Reshaping an antibody against a staphylococcal phosphotransferase

The target, a Staphylococcus protein of the phosphotransferase family, possibly a single domain of it: IETGEVVTAQHWKNGRELSFKEMHQKRVAQLLKKIHNSKTLLNMLKRMEMEPITPTIMLRKINASLSREVLTHHVVRKALTYLEEHLPILDSRFFTVVHGDVNHNNWLLSDRDELYLVDWEGAMIADPAIDIGMLLSNYVPEQQWSEWLNIYGANDTIELQKRMKWYTVIQSIGMVQWYEEQKRYKDMNTWLKFLNEVMTNNAFI

The starting antibody, as heavy and light variable domains: VH: QVQLKESGPGLVAPSQSLSITCTVSGFSLTKVIVNWIRQPPGKGLEWLGMILKNGETFYNSALKSRLSITKDNSKSQVFLKMNSLQTDDTARYYCAREKGSYEEDDVLDYWGQGTLVTVSA VL: DIQMTQTTSSLSASLGDRVTISCRASHDIFDDVNWYQQKPDGTLKLLIYYAKKLQSGVPSRFSGSGSGTDYSLTISNLEQEDVATYFCQQDFKVPLTFGGGTKLEIK

The two are predicted to dock like this:
């Protein structure tokens, strides 16, 4: 499900995914803003009887599902302690449509130079900082975050940065587990390295 | 102020069970991870296992079938039990804590002085 | 499992010397390596963690270096109290593993 125009199969034969470097472009922030503000998409998820996903729910799910193999990694255990100690308490009445997997492989650029976000399997009603945090942490140089957020339409506050870090950490643990389950250990180690950098980096406070 | 102290039997006969108690002070067991390490005479350090803040355990795979680590948070005690002792289980046994707070680095920052256990007929 | 190797089992040096103890991991451990001092009475003390960070209360003559799979502990201006066995330990993944130790003696 996408905001804007319906995309045909023929478009995608002639288009491509965004590259890693292209993810900090203004049009990425603009499309994400449009998605997060879409009442049409929000009403669609509500008609599907989706309940809001709070940080408390996210933490319970990861604790219940995390494999013992992933727990053998020190950075994962350190990250879980961080998540428990810094759990955001939020009012779910103000949650938005969230894509949940904003990696560059899900951003398609058509041959007509039109940008689309695809693969909505993980869509939820939640805090938009989930998508923002993962995008900024993976793709946008830190010195450019305030400019990117301005284009998106949000203030770069300490509170927003704390929520972005929290979601980035829990999603990174999820990626470590995903690749462990797939036996894709090179990709898993890449995410372990990324998680280590987030846990030791003062960018989020 | 932070202290860990191991208390064990000293001498144990082969095929018997070993029980060692680590008594801690200056911190709460609900806030830390505790590890058990042993050192045979004249040899290096061998990690035995750990008990997480929530009580979940991990063990050295070579010894897993013989090991049990438990704790009693209210008594500030961690327990190591090892079954089916052999003479090559003779070692100095240590408990050591990992800091359990994100604001502190998670390392084995405090060690007990160790207790010697001799397995001899 | 990750193997930690200290190829030098013993070292002899003079007071005031600078000594370096090496440690190699079988896999990249992303700087998640600690160094411990074991005194002759068997007591253990953390010196360096996360490859290069000095533990509180440890003299600055101790330092750590390295990356990837190759790490080192350096002791500058060697003192009599530094007579000990030194162990590296990887903390990246369970099971935690130690190097074989390097015994340091004063000539």
């Amino acid at each position: 499900i996408e905001t804007g125009e319906v995309v045909t199969a023929q478009h995608w034969k002639n288009g491509r995914e965004l590259s890693f470097k292209e993810m900090h472009q203004k049009r990425v922030a603009q499309l994400l803003k449009k998605i997060h503000n879409s009442k049409t998409l929000l009403n669609m998820l509500k008609r599907m009887e989706m309940e809001p996903i709070t940080p408390t729910i996210m933490l319970r799910k990861i604790n219940a599902s995390l494999s013992r193999e992933v727990l053998t990694h020190h950075v994962v255990r350190k990250a879980l302690t961080y998540l428990e100690e810094h759990l955001p308490i939020l009012d779910s009445r103000f949650f938005t449509v969230v894509h949940g997997d904003v990696n560059h492989n899900n951003w398609l650029l058509s041959d007509r130079d039109e940008l689309y976000l695809v693969d909505w399997e993980g869509a939820m009603i939640a805090d938009p900082a989930i998508d923002i945090g993962m995008l900024l942490s993976n793709y946008v140089p830190e010195q450019q975050w305030s400019e990117w957020l301005n284009i998106y339409g949000a203030n770069d506050t300490i509170e927003l940065q704390k929520r972005m870090k929290w979601y980035t950490v829990i999603q990174s643990i999820g990626m470590v587990q995903w690749y462990e389950e797939q036996k894709r250990y090179k990709d898993m180690n890449t995410w372990l390295k990324f998680l280590n950098e987030v846990m030791t980096n003062n960018a989020f406070i | 102020q932070v202290q860990l102290k191991e208390s064990g039997p000293g001498l144990v006969a082969p095929s018997q069970s070993l029980s060692i108690t680590c008594t801690v002070s200056g911190f709460s067991l609900t806030k830390v991870i505790v590890n058990w390490i042993r050192q045979p005479p004249g040899k290096g350090l061998e990690w035995l296992g750990m008990i997480l803040k929530n009580g979940e355990t991990f063990y050295n795979s070579a010894l897993k079938s013989r090991l049990s680590i438990t704790k009693d948070n209210s008594k500030s005690q961690v327990f190591l039990k090892m079954n089916s002792l052999q003479t090559d289980d003779t070692a100095r046994y240590y408990c050591a804590r990992e800091k359990g707070s994100y604001e502190e680095d998670d390392v084995l920052d405090y060690w007990g002085q160790g207790t010697l256990v001799t397995v001899s007929a | 499992d990750i193997q930690m190797t200290q190829t030098t089992s013993s070292l002899s040096a003079s007071l005031g010397d600078r000594v370096t103890i090496s440690c190699r991991a079988s896999h990249d451990i992303f700087d998640d390596v600690n160094w411990y001092q074991q005194k002759p009475d068997g007591t253990l003390k953390l010196l360096i963690y996360y490859a290069k960070k000095l533990q509180s209360g440890v003299p600055s003559r101790f330092s750590g270096s390295g990356s990837g799979t190759d790490y080192s502990l350096t002791i500058s201006n060697l003192e009599q109290e530094d007579v000990a066995t030194y162990f590296c330990q990887q903390d990246f993944k369970v099971p935690l593993t130690f190097g074989g130790g390097t015994k340091l003696e004063i000539k």

The site is mostly helical, centred on target residues R68 to H86, with H73 in a loop and a second patch around K193 and N196. Antibody residues are labelled heavy or light and numbered sequentially along each chain; unlabelled residues belong to the target. All structures and outcomes here are model predictions, and experiments might disagree. Each trial is compared with the parent sequence, the best design up to that point.

Q: Light F30 in CDR-L1 rests against K193, and light D91 in CDR-L3 hydrogen-bonds to H74. Do light F30L and D91F affect predicted binding?

A: They seem to: it improves, and both join the parent sequence. Light L30 still meets K193, while light F91 trades hydrogen bonds for packing against H74. An aromatic ring may suit that histidine, though either substitution could be responsible.

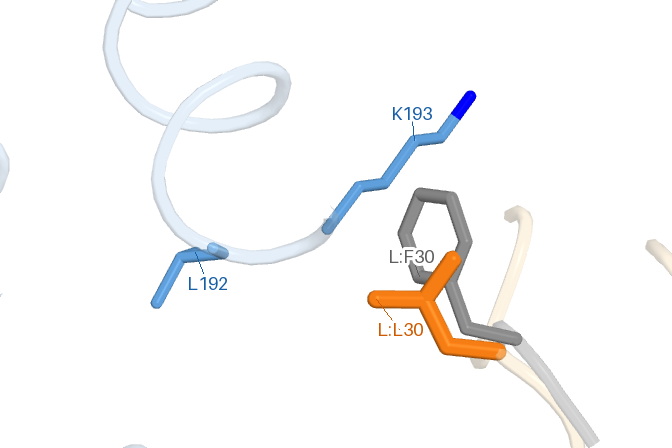
Light F30L beside L192 and K193, with the old side chain gray, the new one orange and target residues blue. Only one of the repeated predictions is pictured each time, with dashes for its possible hydrogen bonds; the text goes by what most predictions agree on, which may be fewer bonds.

Q: Heavy F58 in CDR-H2 lies against R68, L71 and T72. With heavy F58A, is modelled binding stronger or weaker?

A: Neither; about equal, so the parent sequence stays. Alanine loses those contacts, and it is unclear why that costs so little.

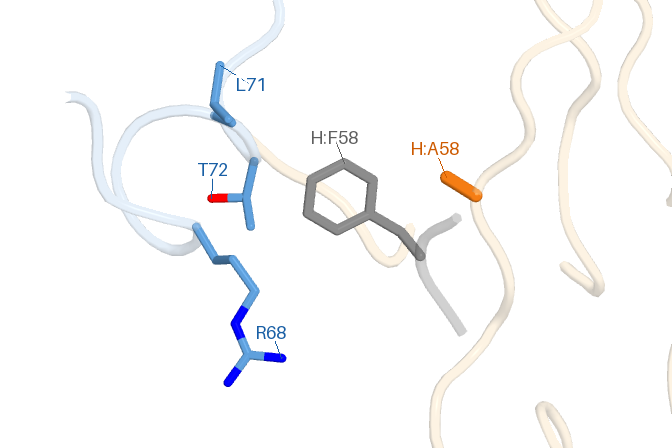
Heavy F58A with R68, L71 and T72.

Q: In CDR-H3, the heavy G100 backbone hydrogen-bonds to T81, and heavy Y102 lies against K78, Y82 and M199, hydrogen-bonding to M199 and N202. Light F92 in CDR-L3 covers H73. Is combining heavy G100V, heavy Y102W and light F92S predicted to help?

A: No, it is detrimental. Valine touches T81 without the hydrogen bond, tryptophan shifts to Y82 and H86, and serine gives up H73. Any of these could be the cost.

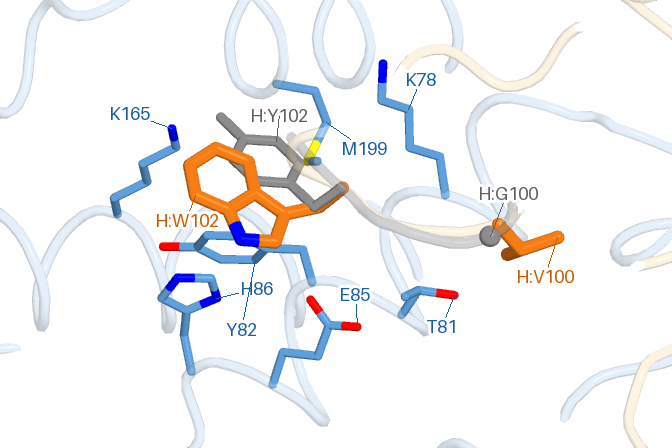
Heavy G100V and Y102W with K78, T81, Y82, E85, H86 and M199.

Q: Heavy D105 in CDR-H3 grazes K78, and light F92 covers H73. True or false: heavy D105E with light F92L weakens predicted binding?

A: True. Glutamate finds no lasting partner. Leucine keeps the backbone hydrogen bond to H74 but loses H73, suggesting that greasiness alone cannot replace the ring.

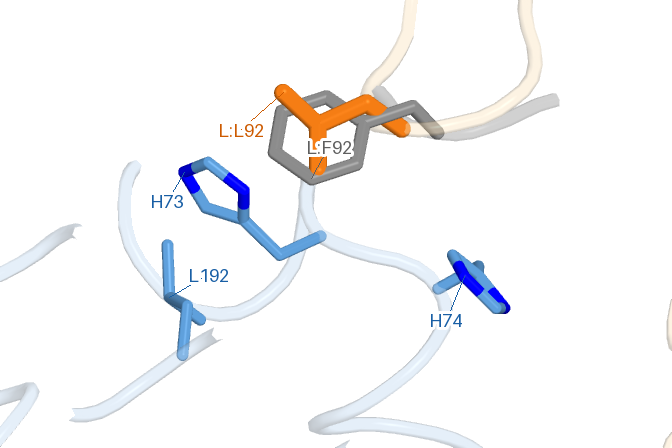
Light F92L with H73, H74 and L192.

Q: In CDR-H2, heavy L52 leans on R77 and heavy E56 brushes L71, while light F92 covers H73. Do heavy L52A, heavy E56H and light F92V alter modelled binding?

A: They seem to: it weakens sharply. The model cannot place the antibody reliably, so there are no new contacts to read. Shrinking two packing side chains together may remove too much support.

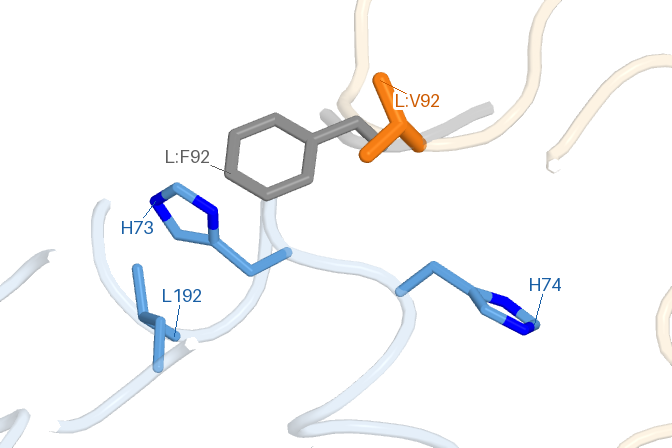
Light F92V with H73, H74 and L192.

Q: Heavy L52 meets R77, and the heavy G100 backbone bonds to T81. Do heavy L52D and G100Y make predicted binding stronger or weaker?

A: Weaker. Aspartate forms no salt bridge with R77 and loses the packing. Tyrosine touches and hydrogen-bonds to T81, but the loop may prefer glycine's flexibility.

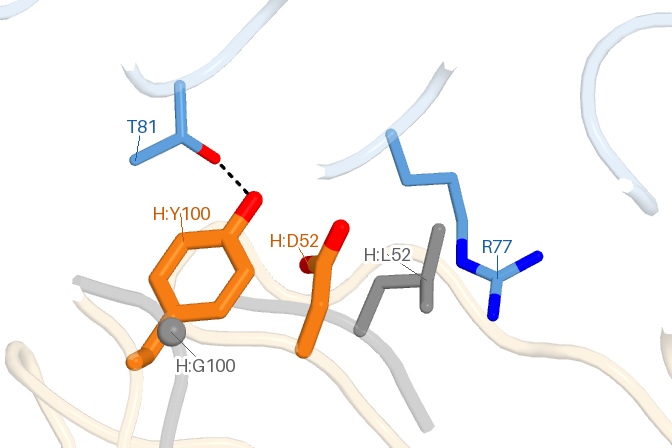
Heavy L52D and G100Y with R77 and T81.

Q: Heavy K53 in CDR-H2 skims T81, and heavy Y102 spans K78, Y82 and M199. Can heavy K53H with Y102S be expected to benefit binding?

A: No, it is about neutral and is not kept. Histidine still skims T81. Serine sits against T81 and Y82 and hydrogen-bonds to E85, perhaps offsetting the lost ring.

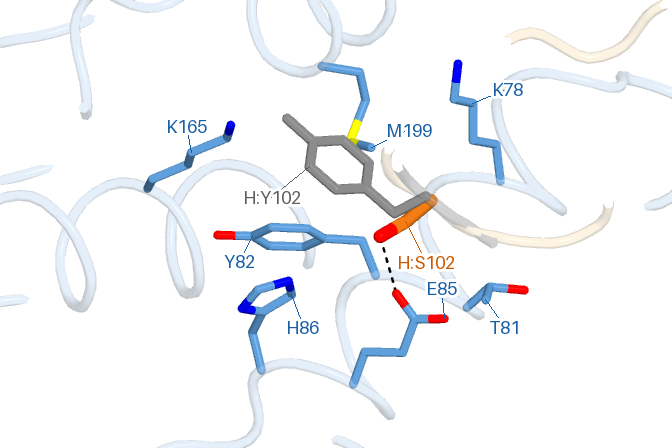
Heavy Y102S with K78, T81, Y82, E85, H86 and M199.

Q: Heavy Y102 hydrogen-bonds to M199 and N202, and light F92 covers H73. True or false: heavy Y102F with light F92R lowers computed affinity?

A: True. Phenylalanine keeps the tyrosine's packing but not its hydrogen bonds, and arginine loses H73. Since serine is tolerated at heavy 102 without those bonds, light F92R is the likelier cause.

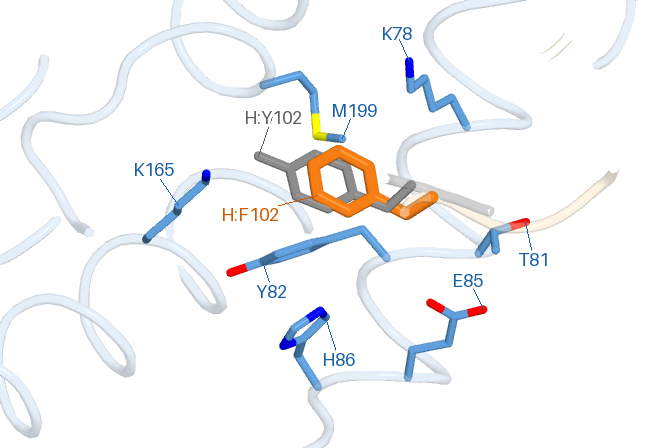
Heavy Y102F with K78, T81, Y82, E85, H86 and M199.

Q: Heavy K53 skims T81, and heavy Y102 spans K78, Y82 and M199. Do heavy K53S and Y102K affect predicted binding?

A: They seem to: it weakens. Serine leaves T81, and lysine only brushes K78 and E85. In this pairing, little appears to replace the lost contacts.

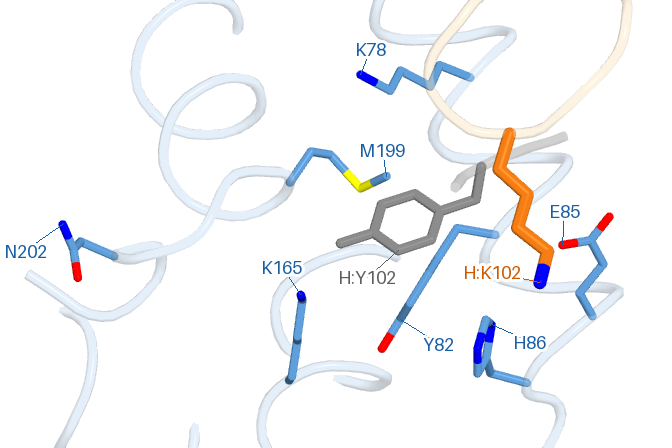
Heavy Y102K with K78, Y82, E85, H86, M199 and N202.

Q: Light Y50 in CDR-L2 hydrogen-bonds to H74. Is the light Y50M variant predicted to bind more strongly or more weakly?

A: More weakly. Methionine makes no lasting contact, and although heavy E98 and D106 pick up hydrogen bonds to H74, they do not compensate. This lone substitution suggests the tyrosine's hydroxyl or ring matters.

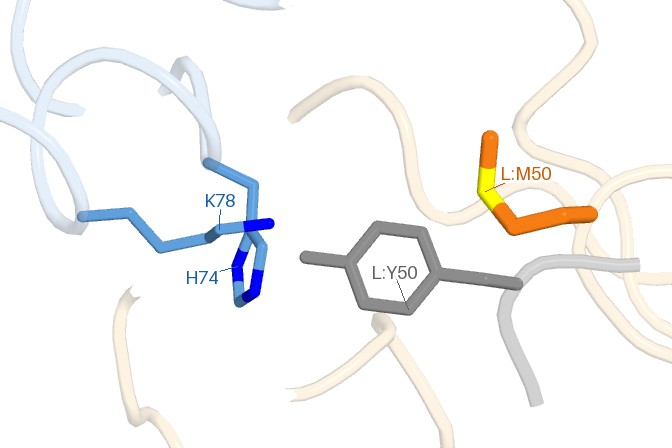
Light Y50M with H74 and K78.

Q: Light D28 in CDR-L1 forms a salt bridge with K193. In CDR-L3, light K93 forms one with E69, and light V94 holds T72. Are light D28I, K93N and V94N beneficial in the model?

A: No, they are detrimental. Isoleucine loses contact, light N93 hydrogen-bonds to T72 and H73, and light N94 keeps hold of T72. The lost charge pairs are a plausible reason.

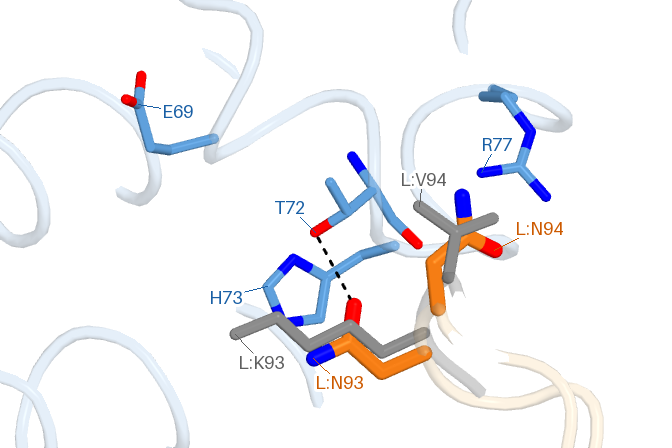
Light K93N and V94N with E69, T72, H73 and R77.

Q: In CDR-H3, heavy Y102 spans K78, Y82 and M199, heavy E103 grazes H86, and heavy D109 has no regular partner. True or false: heavy Y102K, E103Y and D109A weaken predicted binding?

A: False, it strengthens, and all three enter the parent sequence. The lysine brushes K78, the tyrosine brushes K78 and M199, and the alanine stays out of contact, which explains little. However, heavy D106 gains a salt bridge with R77, so the loop may sit differently. Heavy Y102K also appears in the previous weaker pairing with heavy K53S, so context seems to matter.

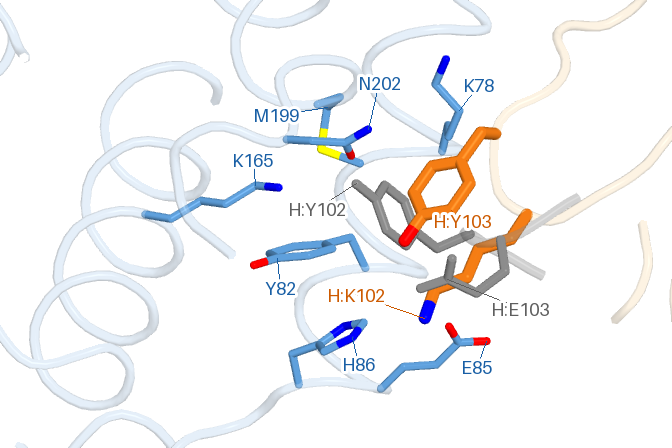
Heavy Y102K and E103Y with K78, Y82, E85, H86, M199 and N202.

Q: Heavy D105 skims H74 and K78, light D32 in CDR-L1 hydrogen-bonds to H74, and light V94 holds T72. Do heavy D105L, light D32Y and light V94I change modelled binding?

A: They don't appear to, and none is kept. Leucine meets H74 and R77, tyrosine reaches H74, V75, K78 and N196, and isoleucine adds R77. Losses elsewhere, at L71, H73 and L192, may cancel the gains.

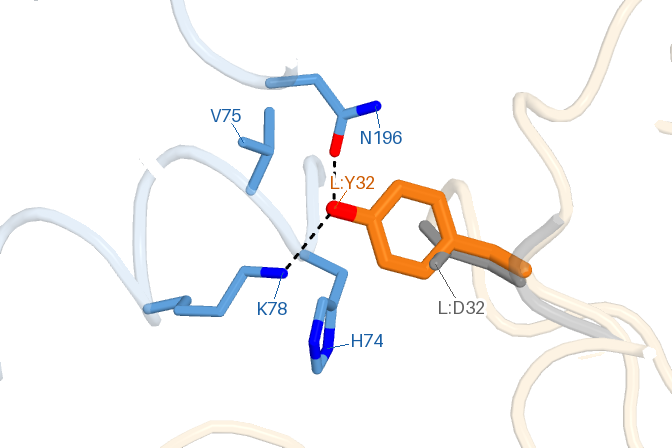
Light D32Y with H74, V75, K78 and N196, the old antibody overlaid on the new pose.

Q: Heavy F58 lies against R68, L71 and T72, and light D28 now grazes N189. With heavy F58Q and light D28Q, is predicted binding stronger or weaker?

A: Weaker. Heavy Q58 only skims L71, T72 and R77, and light Q28 brushes K193. Because alanine is tolerated at heavy 58 in an earlier parent sequence, the missing ring may not be the cause. Heavy K64 coming near the like-charged R68 could contribute, as could losing the light-chain acid.

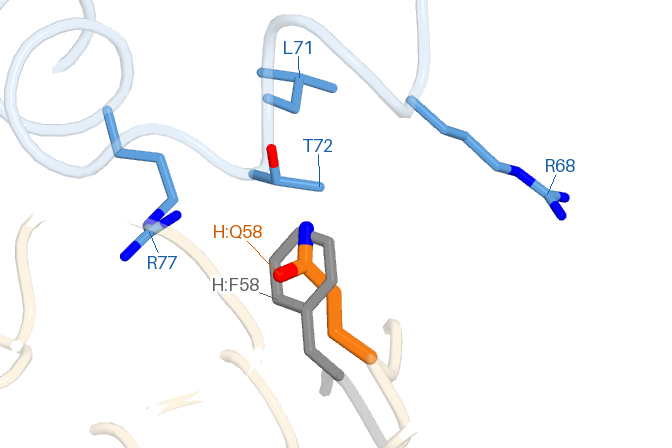
Heavy F58Q with R68, L71, T72 and R77.

Q: In CDR-H3, heavy Y103 brushes K78 and M199, and heavy D106 pairs with R77. Should heavy Y103N with D106M be expected to help binding?

A: No, it is strongly detrimental. Asparagine grazes K78 and T200, while methionine rests on H74 and cannot form the R77 salt bridge. That loss is a likely cause, though the missing tyrosine may share the blame.

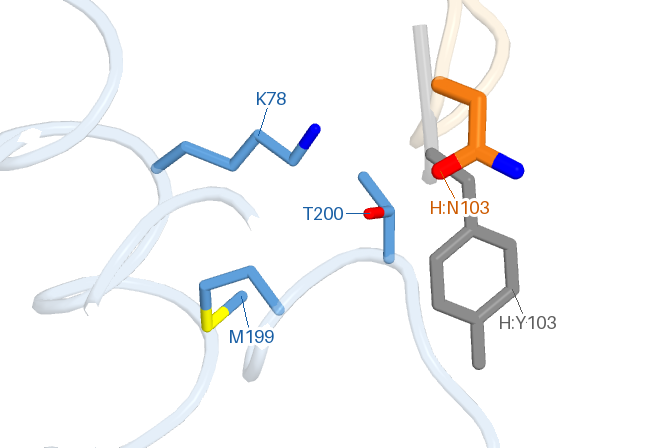
Heavy Y103N with K78, M199 and T200.

Q: Light L96 in CDR-L3 has no regular contact with the target. True or false: light L96F weakens predicted binding?

A: False, it strengthens, and the substitution is kept. The ring only grazes T72 and R77, but heavy K102 gains a salt bridge with E85 and heavy D106 a hydrogen bond to H74, while light D32 lets go of H74. The larger side chain may act indirectly by repositioning the loops.

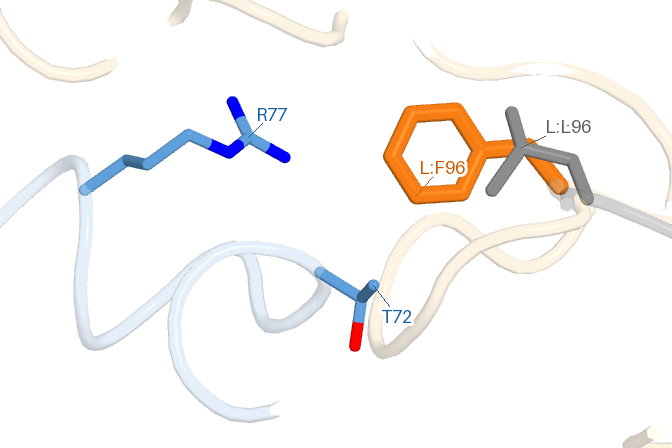
Light L96F with T72 and R77.

That last design is the best overall, with a confidently modelled interface and far better predicted binding than the start. It carries heavy Y102K, E103Y and D109A, and light F30L, D91F and L96F.

Its sequence: VH: QVQLKESGPGLVAPSQSLSITCTVSGFSLTKVIVNWIRQPPGKGLEWLGMILKNGETFYNSALKSRLSITKDNSKSQVFLKMNSLQTDDTARYYCAREKGSKYEDDVLAYWGQGTLVTVSA VL: DIQMTQTTSSLSASLGDRVTISCRASHDILDDVNWYQQKPDGTLKLLIYYAKKLQSGVPSRFSGSGSGTDYSLTISNLEQEDVATYFCQQFFKVPFTFGGGTKLEIK

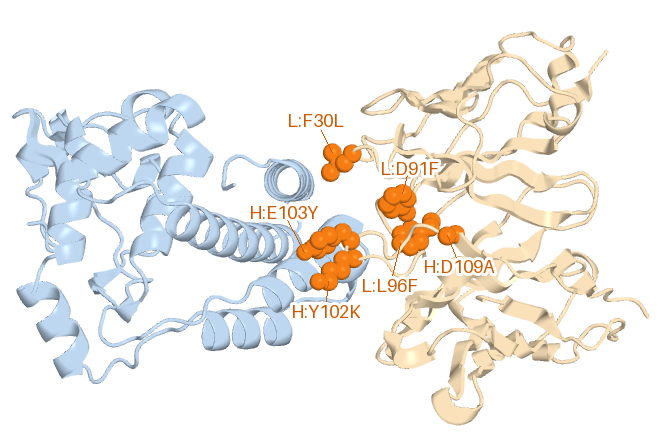
The final complex, with the target pale blue, the antibody pale orange and side chains that differ from the start as orange spheres.

So what does this target want? The predictions favor aromatic side chains around H73 and H74: tyrosine at light 50 and phenylalanine at light 91 and 92, with another at light 96 nearby. Only light 50 and 96 are supported by single substitutions. The backbones of light F92 and V94 anchor to H74 and T72.

Around that core, the predictions favor matched charges: heavy D106 with R77, heavy E56 with R68, heavy K102 with E85, and light K93 with E69. Heavy Y103 supplies a ring against K78, T81 and Y82, and light L30 a hydrophobic surface against K193 and N196. Heavy F58 covers R68, L71 and T72 but appears less essential.

The models argue against methionine at light 50 and, from combined substitutions only, against replacing light F92 or heavy L52, enlarging heavy G100, or removing the acids at heavy 106 and light 28. Extra contacts alone do not guarantee better predicted binding.